Client: The target is a HicA family addiction module toxin from an Actinomycetes bacterium: MVDPRFPSMKAKQLRRVIDRLGYVRARKGSGSHQTLKAPGRPTIVWAHHDGATLAPGLVHAVLCKQIGLDVEEALALLSKKGR

The starting antibody Fv, numbered sequentially along each of its heavy (HC) and light (LC) chains, is: VH: DVQLQESGPSLVKPSQTLSLTCSVTGDSVTSNFWSWIRKFPGNRLEYMGFVNPSGNAEYNPSLKSRISITRDTSKNQYYLDLNSVTTEDTATYYCANNPLRYWGQGTLVTVSA VL: DIVLTQSPATLSVTPGNSVSLSCRASQSSTSLPHWYQQKSHESPRLLIKYTFMRNSGIPSRFSGSGSGTDFTLSINSVETEDFGMYFCQQNGPLTMTFGGGTKLEIK

Computed backbone of the complex, before any changes:
Amino acid sequence: MVDPRFPSMKAKQLRRVIDRLGYVRARKGSGSHQTLKAPGRPTIVWAHHDGATLAPGLVHAVLCKQIGLDVEEALALLSKKGR
Amino acid sequence: DVQLQESGPSLVKPSQTLSLTCSVTGDSVTSNFWSWIRKFPGNRLEYMGFVNPSGNAEYNPSLKSRISITRDTSKNQYYLDLNSVTTEDTATYYCANNPLRYWGQGTLVTVSA
Amino acid sequence: DIVLTQSPATLSVTPGNSVSLSCRASQSSTSLPHWYQQKSHESPRLLIKYTFMRNSGIPSRFSGSGSGTDFTLSINSVETEDFGMYFCQQNGPLTMTFGGGTKLEIK
């Protein structure tokens, strides 16, 4: 269920939030897919170009379902202060 | 409601293996990432490594091949083994979940001849 | 790897006054640091996540700010239960790292 407070956003904006969680590219590779790792967090695969617009449901799924943030934590990181 | 408790010897001789257990209640060791951290005399904290929900571990490079973090899902426990200890490994050892929100009480391990 | 330098090492304050604790990273990182409190004979307590986000149950007198390499923990109107050690922590490229700590003590 998508919390209605989740916004759509450009992939570049969501990527900055992911980076602020401590994710780094796991190894230098070719192609459009990047493996991102952070100590103590699930590995994720990032395949979005910076200009892609991500729907609210995808933003929620990445932060809360894949990465496992609670909703309030995710929303705080998405705010202007967290960006 | 997550609780962690460290257990193991308080005294270990140099060159031996330091082995500690973290017992977890209120959550499953298969449901999170579980860490070991130590605090040296003089209040310096060092992150040692973690074990993930699939049972794979990653370690602080400074500990290289000396460290092993494993788990036992049937006992809901995870473990630290630190090989070839020296007096410089004397510290208070903590287990914690990620992102380091719940910590055990800590156990002091002294490495002394 | 990232070295976190905390200053001052010791900060003496009269209860009721406000203080700021500094954490400086040796290089810029995109990850946002966290702050922990540790009182004598206790485990570390997570105070602030991601530079600015108070952990559940943390009083509003605690706040965090900063960016780049310079980060600050502020405590408005320090209370007697606030005395103890404060550590910052950041994910580096190789591992999580902690600052050396600031001891907050009664003046």
């Amino acid at each position: 269920m998508v919390d209605p407070r989740f916004p759509s956003m450009k992939a570049k904006q969501l990527r900055r939030v992911i980076d602020r969680l401590g994710y780094v590219r796991a190894r230098k590779g070719s192609g459009s897919h990047q493996t991102l790792k952070a100590p103590g967090r699930p590995t994720i695969v990032w395949a979005h170009h910076d200009g892609a617009t991500l729907a609210p449901g995808l933003v929620h799924a990445v932060l809360c379902k894949q990465i496992g943030l609670d909703v309030e934590e995710a929303l705080a990181l998405l705010s202007k202060k967290g960006r | 409601d997550v609780q962690l408790q460290e257990s193991g010897p308080s005294l270990v001789k140099p060159s031996q293996t330091l082995s500690l257990t973290c017992s977890v209640t209120g959550d499953s060791v298969t449901s999170n990432f579980w860490s070991w951290i130590r605090k040296f005399p003089g209040n310096r904290l060092e992150y040692m490594g973690f074990v993930n929900p699939s049972g794979n571990a990653e370690y602080n490079p400074s500990l290289k091949s000396r460290i092993s973090i494993t788990r036992d899902t049937s006992k809901n426990q995870y473990y630290l083994d630190l090989n070839s200890v020296t007096t410089e490994d004397t510290a208070t050892y903590y287990c914690a979940n990620n992102p380091l929100r719940y910590w055990g009480q800590g156990t002091l391990v002294t490495v002394s001849a | 790897d990232i070295v976190l330098t905390q200053s001052p090492a010791t900060l003496s304050v009269t209860p009721g006054n406000s203080v700021s604790l500094s954490c400086r990273a040796s290089q810029s990182s995109t990850s946002l640091p966290h702050w922990y409190q540790q009182k004598s004979h206790e485990s570390p307590r997570l105070l602030i996540k991601y530079t600015f986000m108070r952990n559940s149950g943390i009083p509003s007198r605690f706040s965090g700010s900063g960016s780049g390499t310079d980060f600050t923990l502020s405590i408005n109107s320090v209370e007697t239960e606030d005395f103890g050690m404060y550590f910052c922590q950041q994910n580096g490229p190789l591992t999580m790292t902690f600052g050396g700590g600031t001891k907050l003590e009664i003046k």

Consultant: All structures and binding changes here are computed predictions, not measurements.

Client: LC Y50 lies against target L21, E73 and L77 and hydrogen-bonds to R41 and E73; LC N91 touches target G22 and P39. Does LC Y50T with LC N91V enhance predicted affinity?

Consultant: No, it is greatly diminished, and no reliable pose emerges. Threonine probably cannot span the surface the ring covers, though either mutation could be responsible.

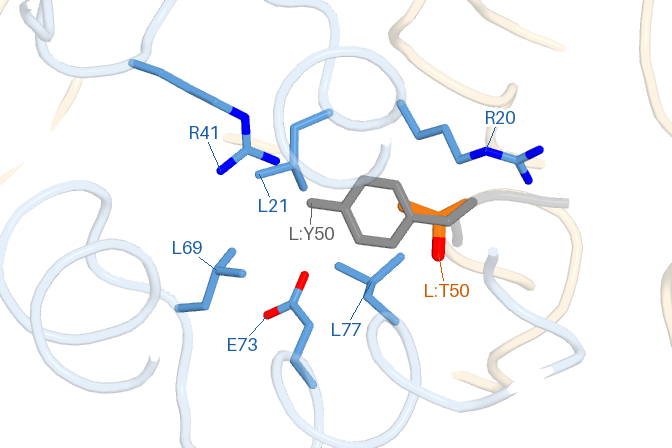
LC Y50T overlaid on the earlier pose near target R41 and E73, with the old side chain gray, the new orange and the target blue. Dashes in these pictures mark polar contacts in a single prediction; a bond that most other predictions lack is treated as absent in the text.

Client: HC N98 touches target G40, and LC F52 meets target A76, K81 and G82. True or false: HC N98L, LC Y50F and LC F52L together would outperform the start.

Consultant: False, they are predicted to underperform badly, with no dependable pose. Phenylalanine lacks tyrosine's hydrogen-bonding hydroxyl, which may contribute.

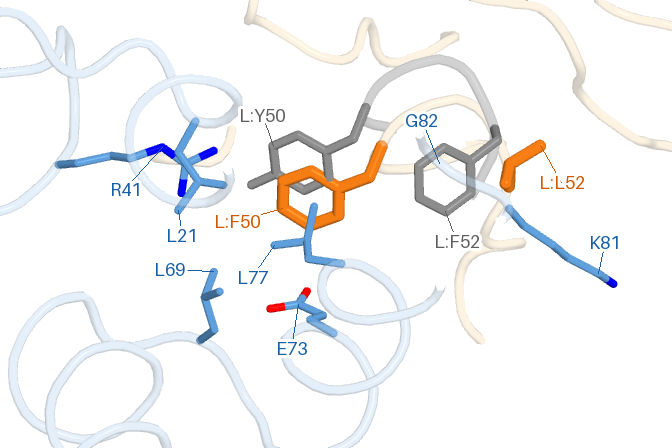
LC Y50F and F52L near target R41, E73, L77 and K81.

Client: HC P99 grazes target R41. Does HC P99M, with LC Y50W, favour binding or disfavour it?

Consultant: Neither, the prediction suggests. HC M99 rests against target R41, while LC W50 covers target L21, R41, E73 and L77, hydrogen-bonding only to E73. A large ring with a donor seems to suit this patch.

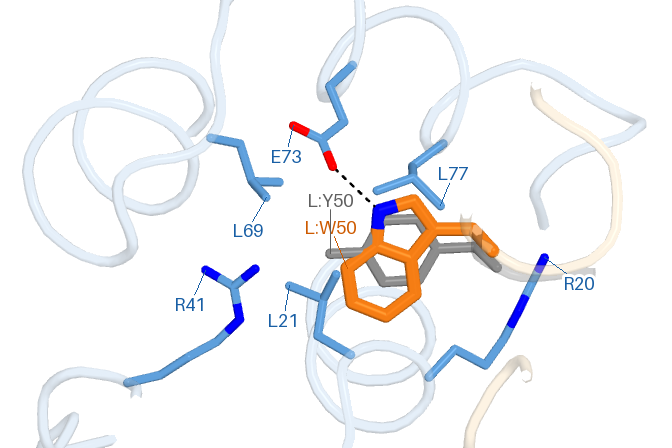
LC Y50W near target L21, R41, E73 and L77.

Client: HC F50 covers target P39 and G40, and LC K49 forms a salt bridge with target E73. Do HC F50L, HC N98Y and LC K49Y enhance affinity?

Consultant: No, predicted affinity falls steeply, and the pose is uncertain. Losing the charge pair, losing the ring or crowding target G40 could each matter.

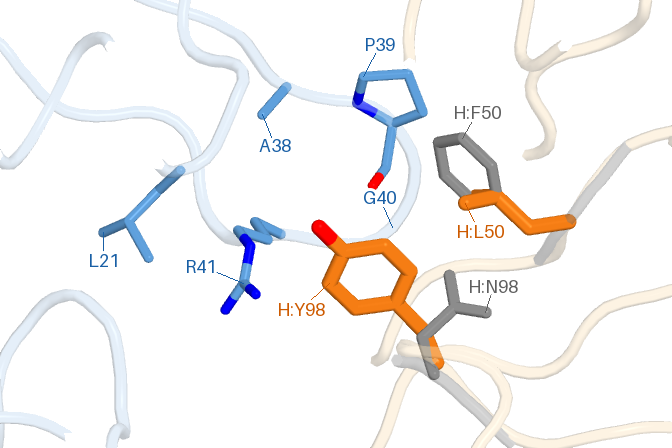
HC N98Y and F50L overlaid on the earlier pose near target P39 and G40.

Client: LC T30 hydrogen-bonds to the backbone of target D19. True or false: LC T30D with HC N98Y would outperform the start.

Consultant: False, it is expected to underperform. With no trustworthy pose, repulsion from target D19 and excess bulk at HC 98 are only possibilities.

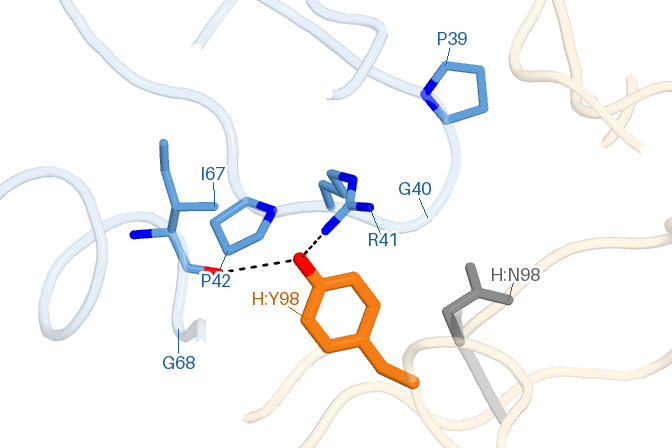
HC N98Y near target G40, R41 and P42.

Client: HC F33 lies along target G40, R41 and P42. Does HC F33Y, with HC N98Y and LC F52Y, favour binding?

Consultant: It strongly disfavours modelled binding and leaves the placement unresolved. Every variant with HC Y98 loses, suggesting limited room, but none isolates it.

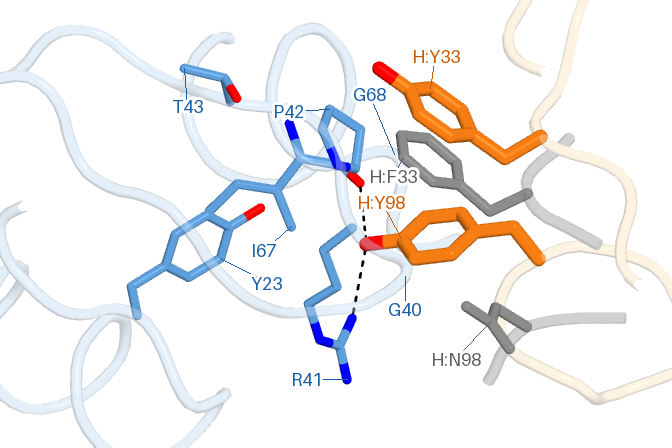
HC N98Y and F33Y near target G40, R41 and P42.

Client: HC E58 forms a salt bridge with target K37. Does HC E58W with HC F33M enhance affinity?

Consultant: No, computed affinity is much diminished, without a convincing pose. Trading a charge partner for a bulky ring is a plausible cause, although the methionine may contribute.

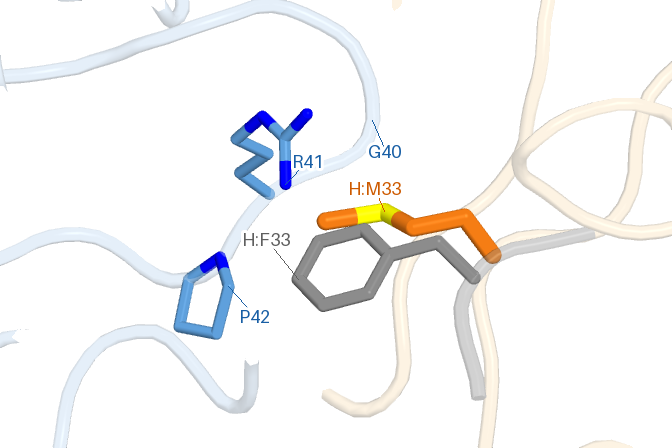
HC F33M beside target G40, R41 and P42.

Client: HC N52 has no stable contact, HC N98 touches target G40, and LC N91 meets target G22 and P39. True or false: HC N52D, HC N98D and LC N91A would outperform the start.

Consultant: True, as predicted, and this variant becomes the current lead. Neither aspartate holds a contact, and LC A91 only brushes target G22 and P39. However, HC P99 now settles against target G40 and R41, and HC R101 forms a salt bridge with target D70. The gain may come from HC CDR3 seating differently; no single mutation can take the credit.

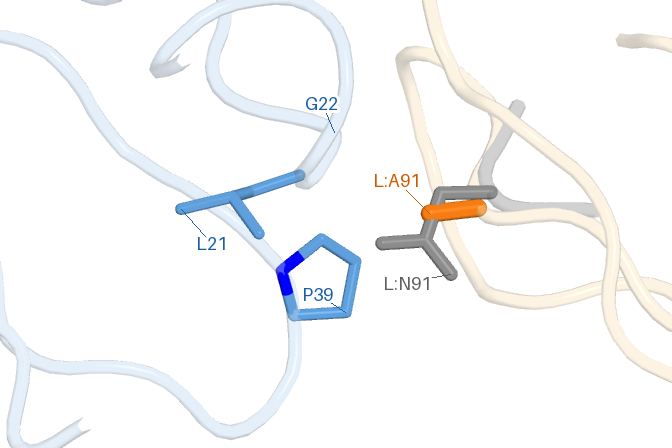
LC N91A near target L21, G22 and P39.

Client: LC S31 skims target D19, R20, L21 and G22. Does LC S31A favour binding or disfavour it?

Consultant: It favours predicted binding and joins the current lead. Alanine still skims target D19, R20 and G22, so the contacts don't explain the gain. Perhaps it avoids partly burying an unpaired hydroxyl.

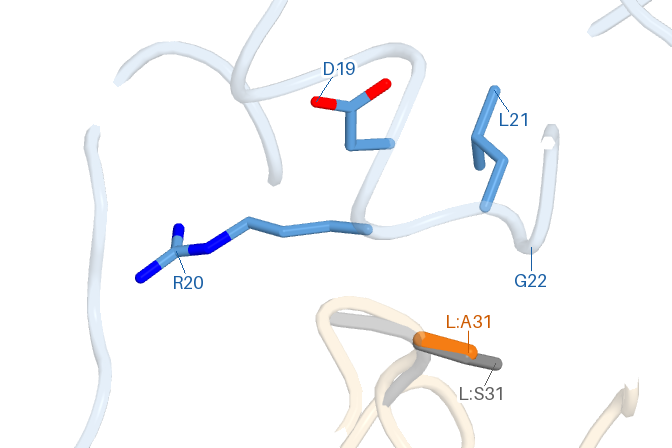
LC S31A beside target D19, R20, L21 and G22.

Client: HC R101 pairs with target D70, and LC G92 grazes target P39. Does HC R101K with LC G92D enhance affinity over the current lead?

Consultant: No, modelled affinity drops sharply. Neither new residue holds a contact. HC F50 loses target P39 and G40, and HC F33 loses target P42, although LC F52 and LC P93 gain packing. Replacing the glycine may distort LC CDR3, so the lost salt bridge need not be the cause.

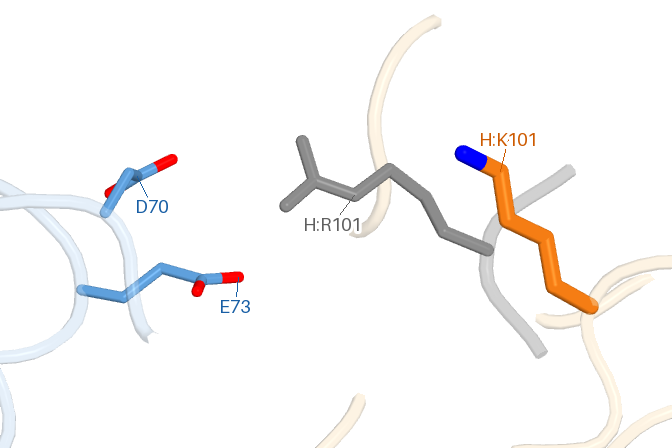
HC R101K with target D70 and E73.

Client: LC T30 hydrogen-bonds to target D19, and LC Y50 to target R41 and E73. True or false: LC T30V with LC Y50D would outperform the current lead.

Consultant: False, it is predicted to fall far behind, with no settled pose. Valine's side chain cannot hydrogen-bond, and aspartate removes the ring while probably repelling target E73.

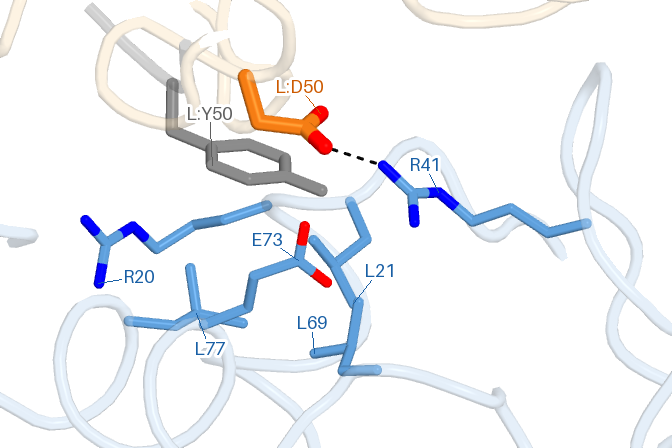
LC Y50D near target L21, R41, E73 and L77.

Client: HC F33 covers target G40 to P42, and LC P93 brushes target V24. Does HC F33P with LC P93G favour binding?

Consultant: It favours computed binding, and both enter the current lead. HC P33 keeps the same partners, while LC G93 lightly meets target G22, V24 and P39. LC A91 now presses on target P39 and LC L94 on target K37, though LC T30 loses its hydrogen bond. Glycine may let LC CDR3 settle closer, but the two effects aren't separated.

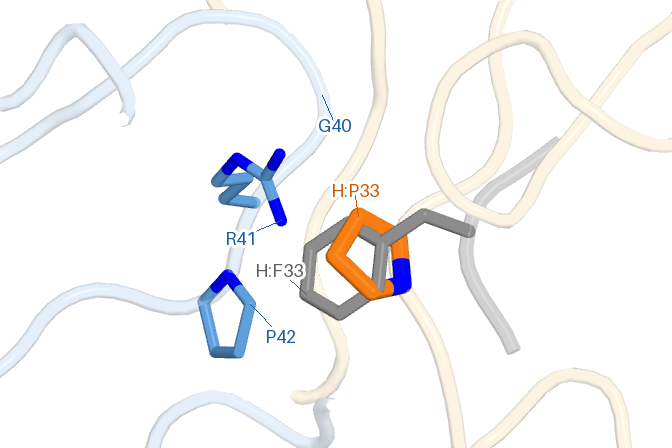
HC F33P beside target G40, R41 and P42.

Client: HC R101 still pairs with target D70. Does HC R101N enhance affinity?

Consultant: No, predicted affinity is comparable, so arginine stays. Asparagine makes no lasting contact, and HC D98 sits near the like-charged target E73. The bridge appears dispensable, which casts suspicion on LC G92D in the earlier pair.

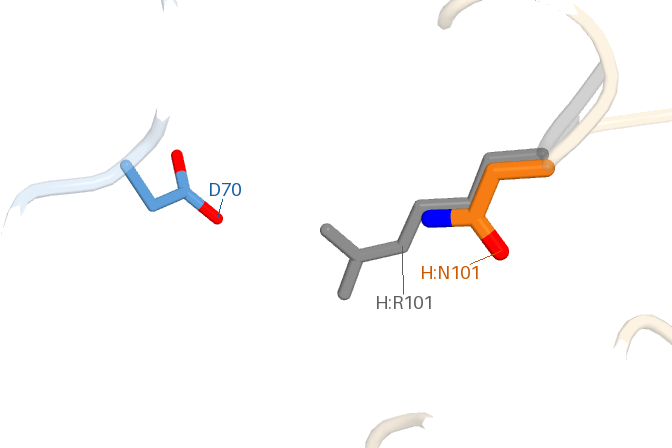
HC R101N with target D70.

Client: HC P33 meets target G40 to P42, and LC M53 lies on target E73, A76 and L77. True or false: HC P33L with LC M53L would outperform the current lead.

Consultant: False, the two are predicted to tie. HC L33 keeps the same partners, and LC L53 loses only target L77. Both sites seem to accept another nonpolar side chain.

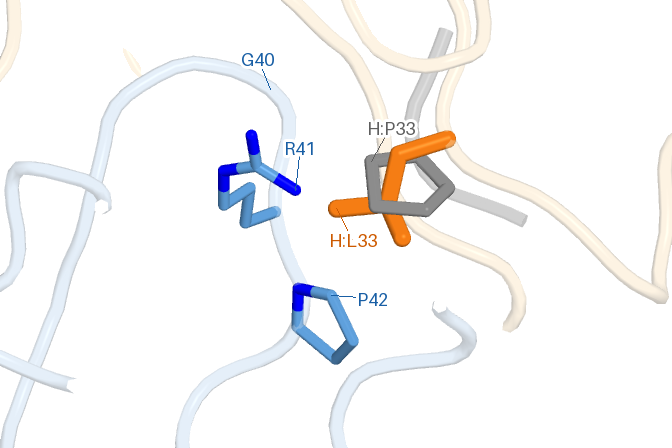
HC P33L beside target G40, R41 and P42.

Client: HC S35 just reaches target G40. Does HC S35D favour binding or disfavour it?

Consultant: Neither, by the prediction. Aspartate also just reaches target G40. LC T30 regains its hydrogen bond while HC D98 nears target E73, changes that may offset each other.

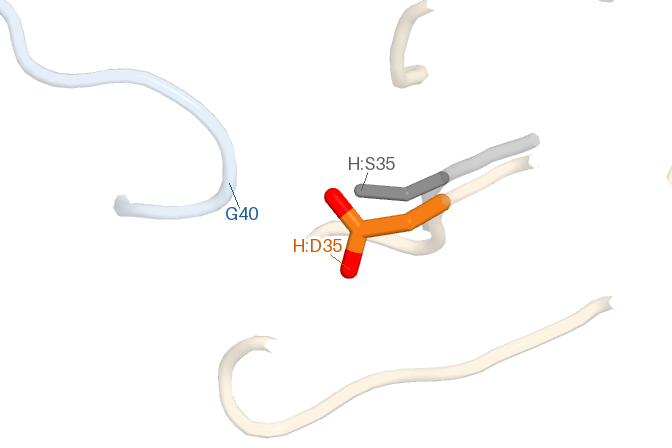
HC S35D near target G40.

Client: LC M53 rests on the target helix bearing E73, LC L94 touches target K37, and LC T95 grazes target P39. Do LC M53S, L94V and T95I enhance affinity?

Consultant: No, expected affinity is greatly diminished. LC S53 merely brushes target K80, and LC V94 and I95 skim target P39. LC K49 loses its salt bridge, HC P99 leaves target G40, and HC D98 nears target E73. Shorter side chains at LC 53 and 94 probably loosen two separate patches.

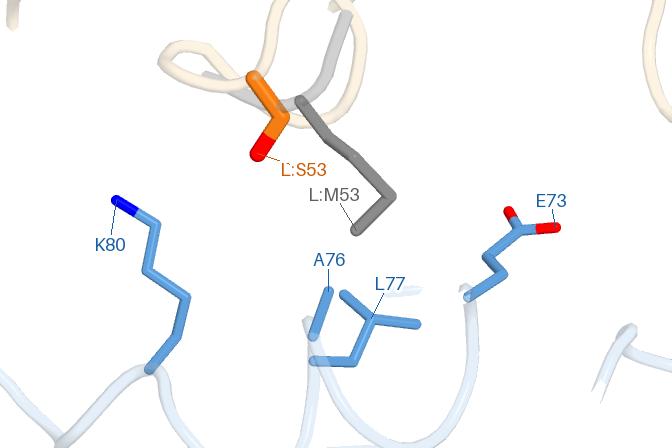
LC M53S near target E73, A76, L77 and K80.

Client: LC G93 lightly touches target G22, V24 and P39. True or false: LC G93E would outperform the current lead.

Consultant: False, a tie is predicted, and glycine stays. Glutamate grazes target V24 and P39. LC T30 recovers its hydrogen bond, but LC L94 leaves target K37 and HC D98 approaches target E73. Glycine's flexibility is apparently not essential here.

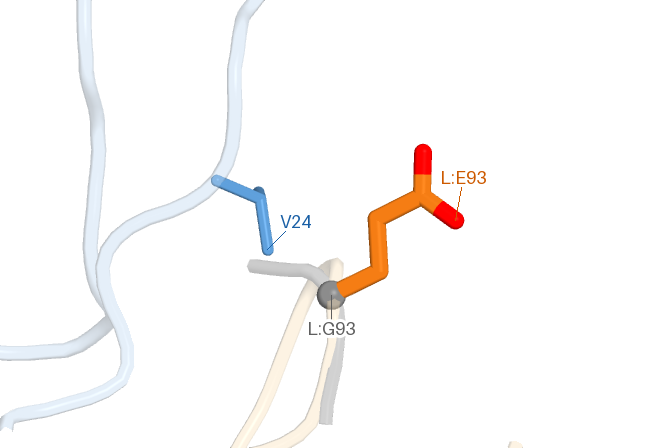
LC G93E near target V24.

Client: Which design is best overall?

Consultant: The current lead, carrying HC F33P, N52D and N98D with LC S31A, N91A and P93G, is predicted to bind far better than the start: VH: DVQLQESGPSLVKPSQTLSLTCSVTGDSVTSNPWSWIRKFPGNRLEYMGFVDPSGNAEYNPSLKSRISITRDTSKNQYYLDLNSVTTEDTATYYCANDPLRYWGQGTLVTVSA VL: DIVLTQSPATLSVTPGNSVSLSCRASQSSTALPHWYQQKSHESPRLLIKYTFMRNSGIPSRFSGSGSGTDFTLSINSVETEDFGMYFCQQAGGLTMTFGGGTKLEIK

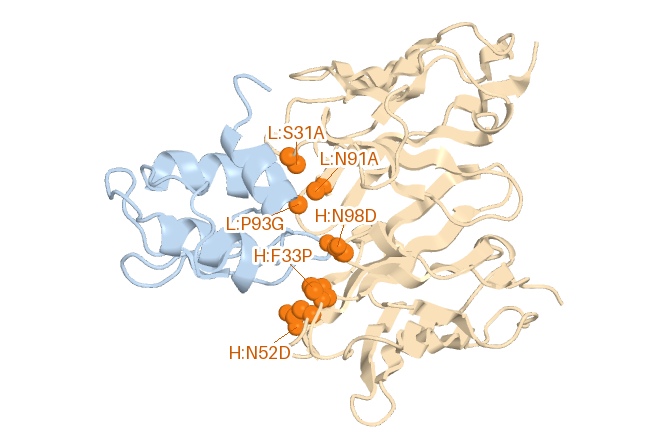
The final complex, with the target pale blue, the binder pale orange and the mutated side chains as orange spheres.

Client: What does this target want from a binder?

Consultant: The predictions favour nonpolar cover for the target's P39 to P42 loop, supplied by HC P33, F50 and P99 and LC A91 and M96. Around target L21, E73 and L77, they favour a hydrogen-bonding aromatic at LC 50, with methionine or leucine nearby at LC 53. LC K49 and HC E58 complement the charges of target E73 and K37, LC L94 also rests on that lysine, and LC L32 makes a backbone hydrogen bond with target R20. The bridge to target D70 looks optional.

Alanine is favoured at LC 31, the only gain traced to a single mutation, while LC A91 and HC D52 and D98 are supported as a set. The predictions argue against bulky residues at HC 98, small or acidic ones at LC 50, aspartate at LC 92, shortening LC 53 and 94, and replacing LC K49 or HC E58 with aromatics, though each warning rests on combined mutations.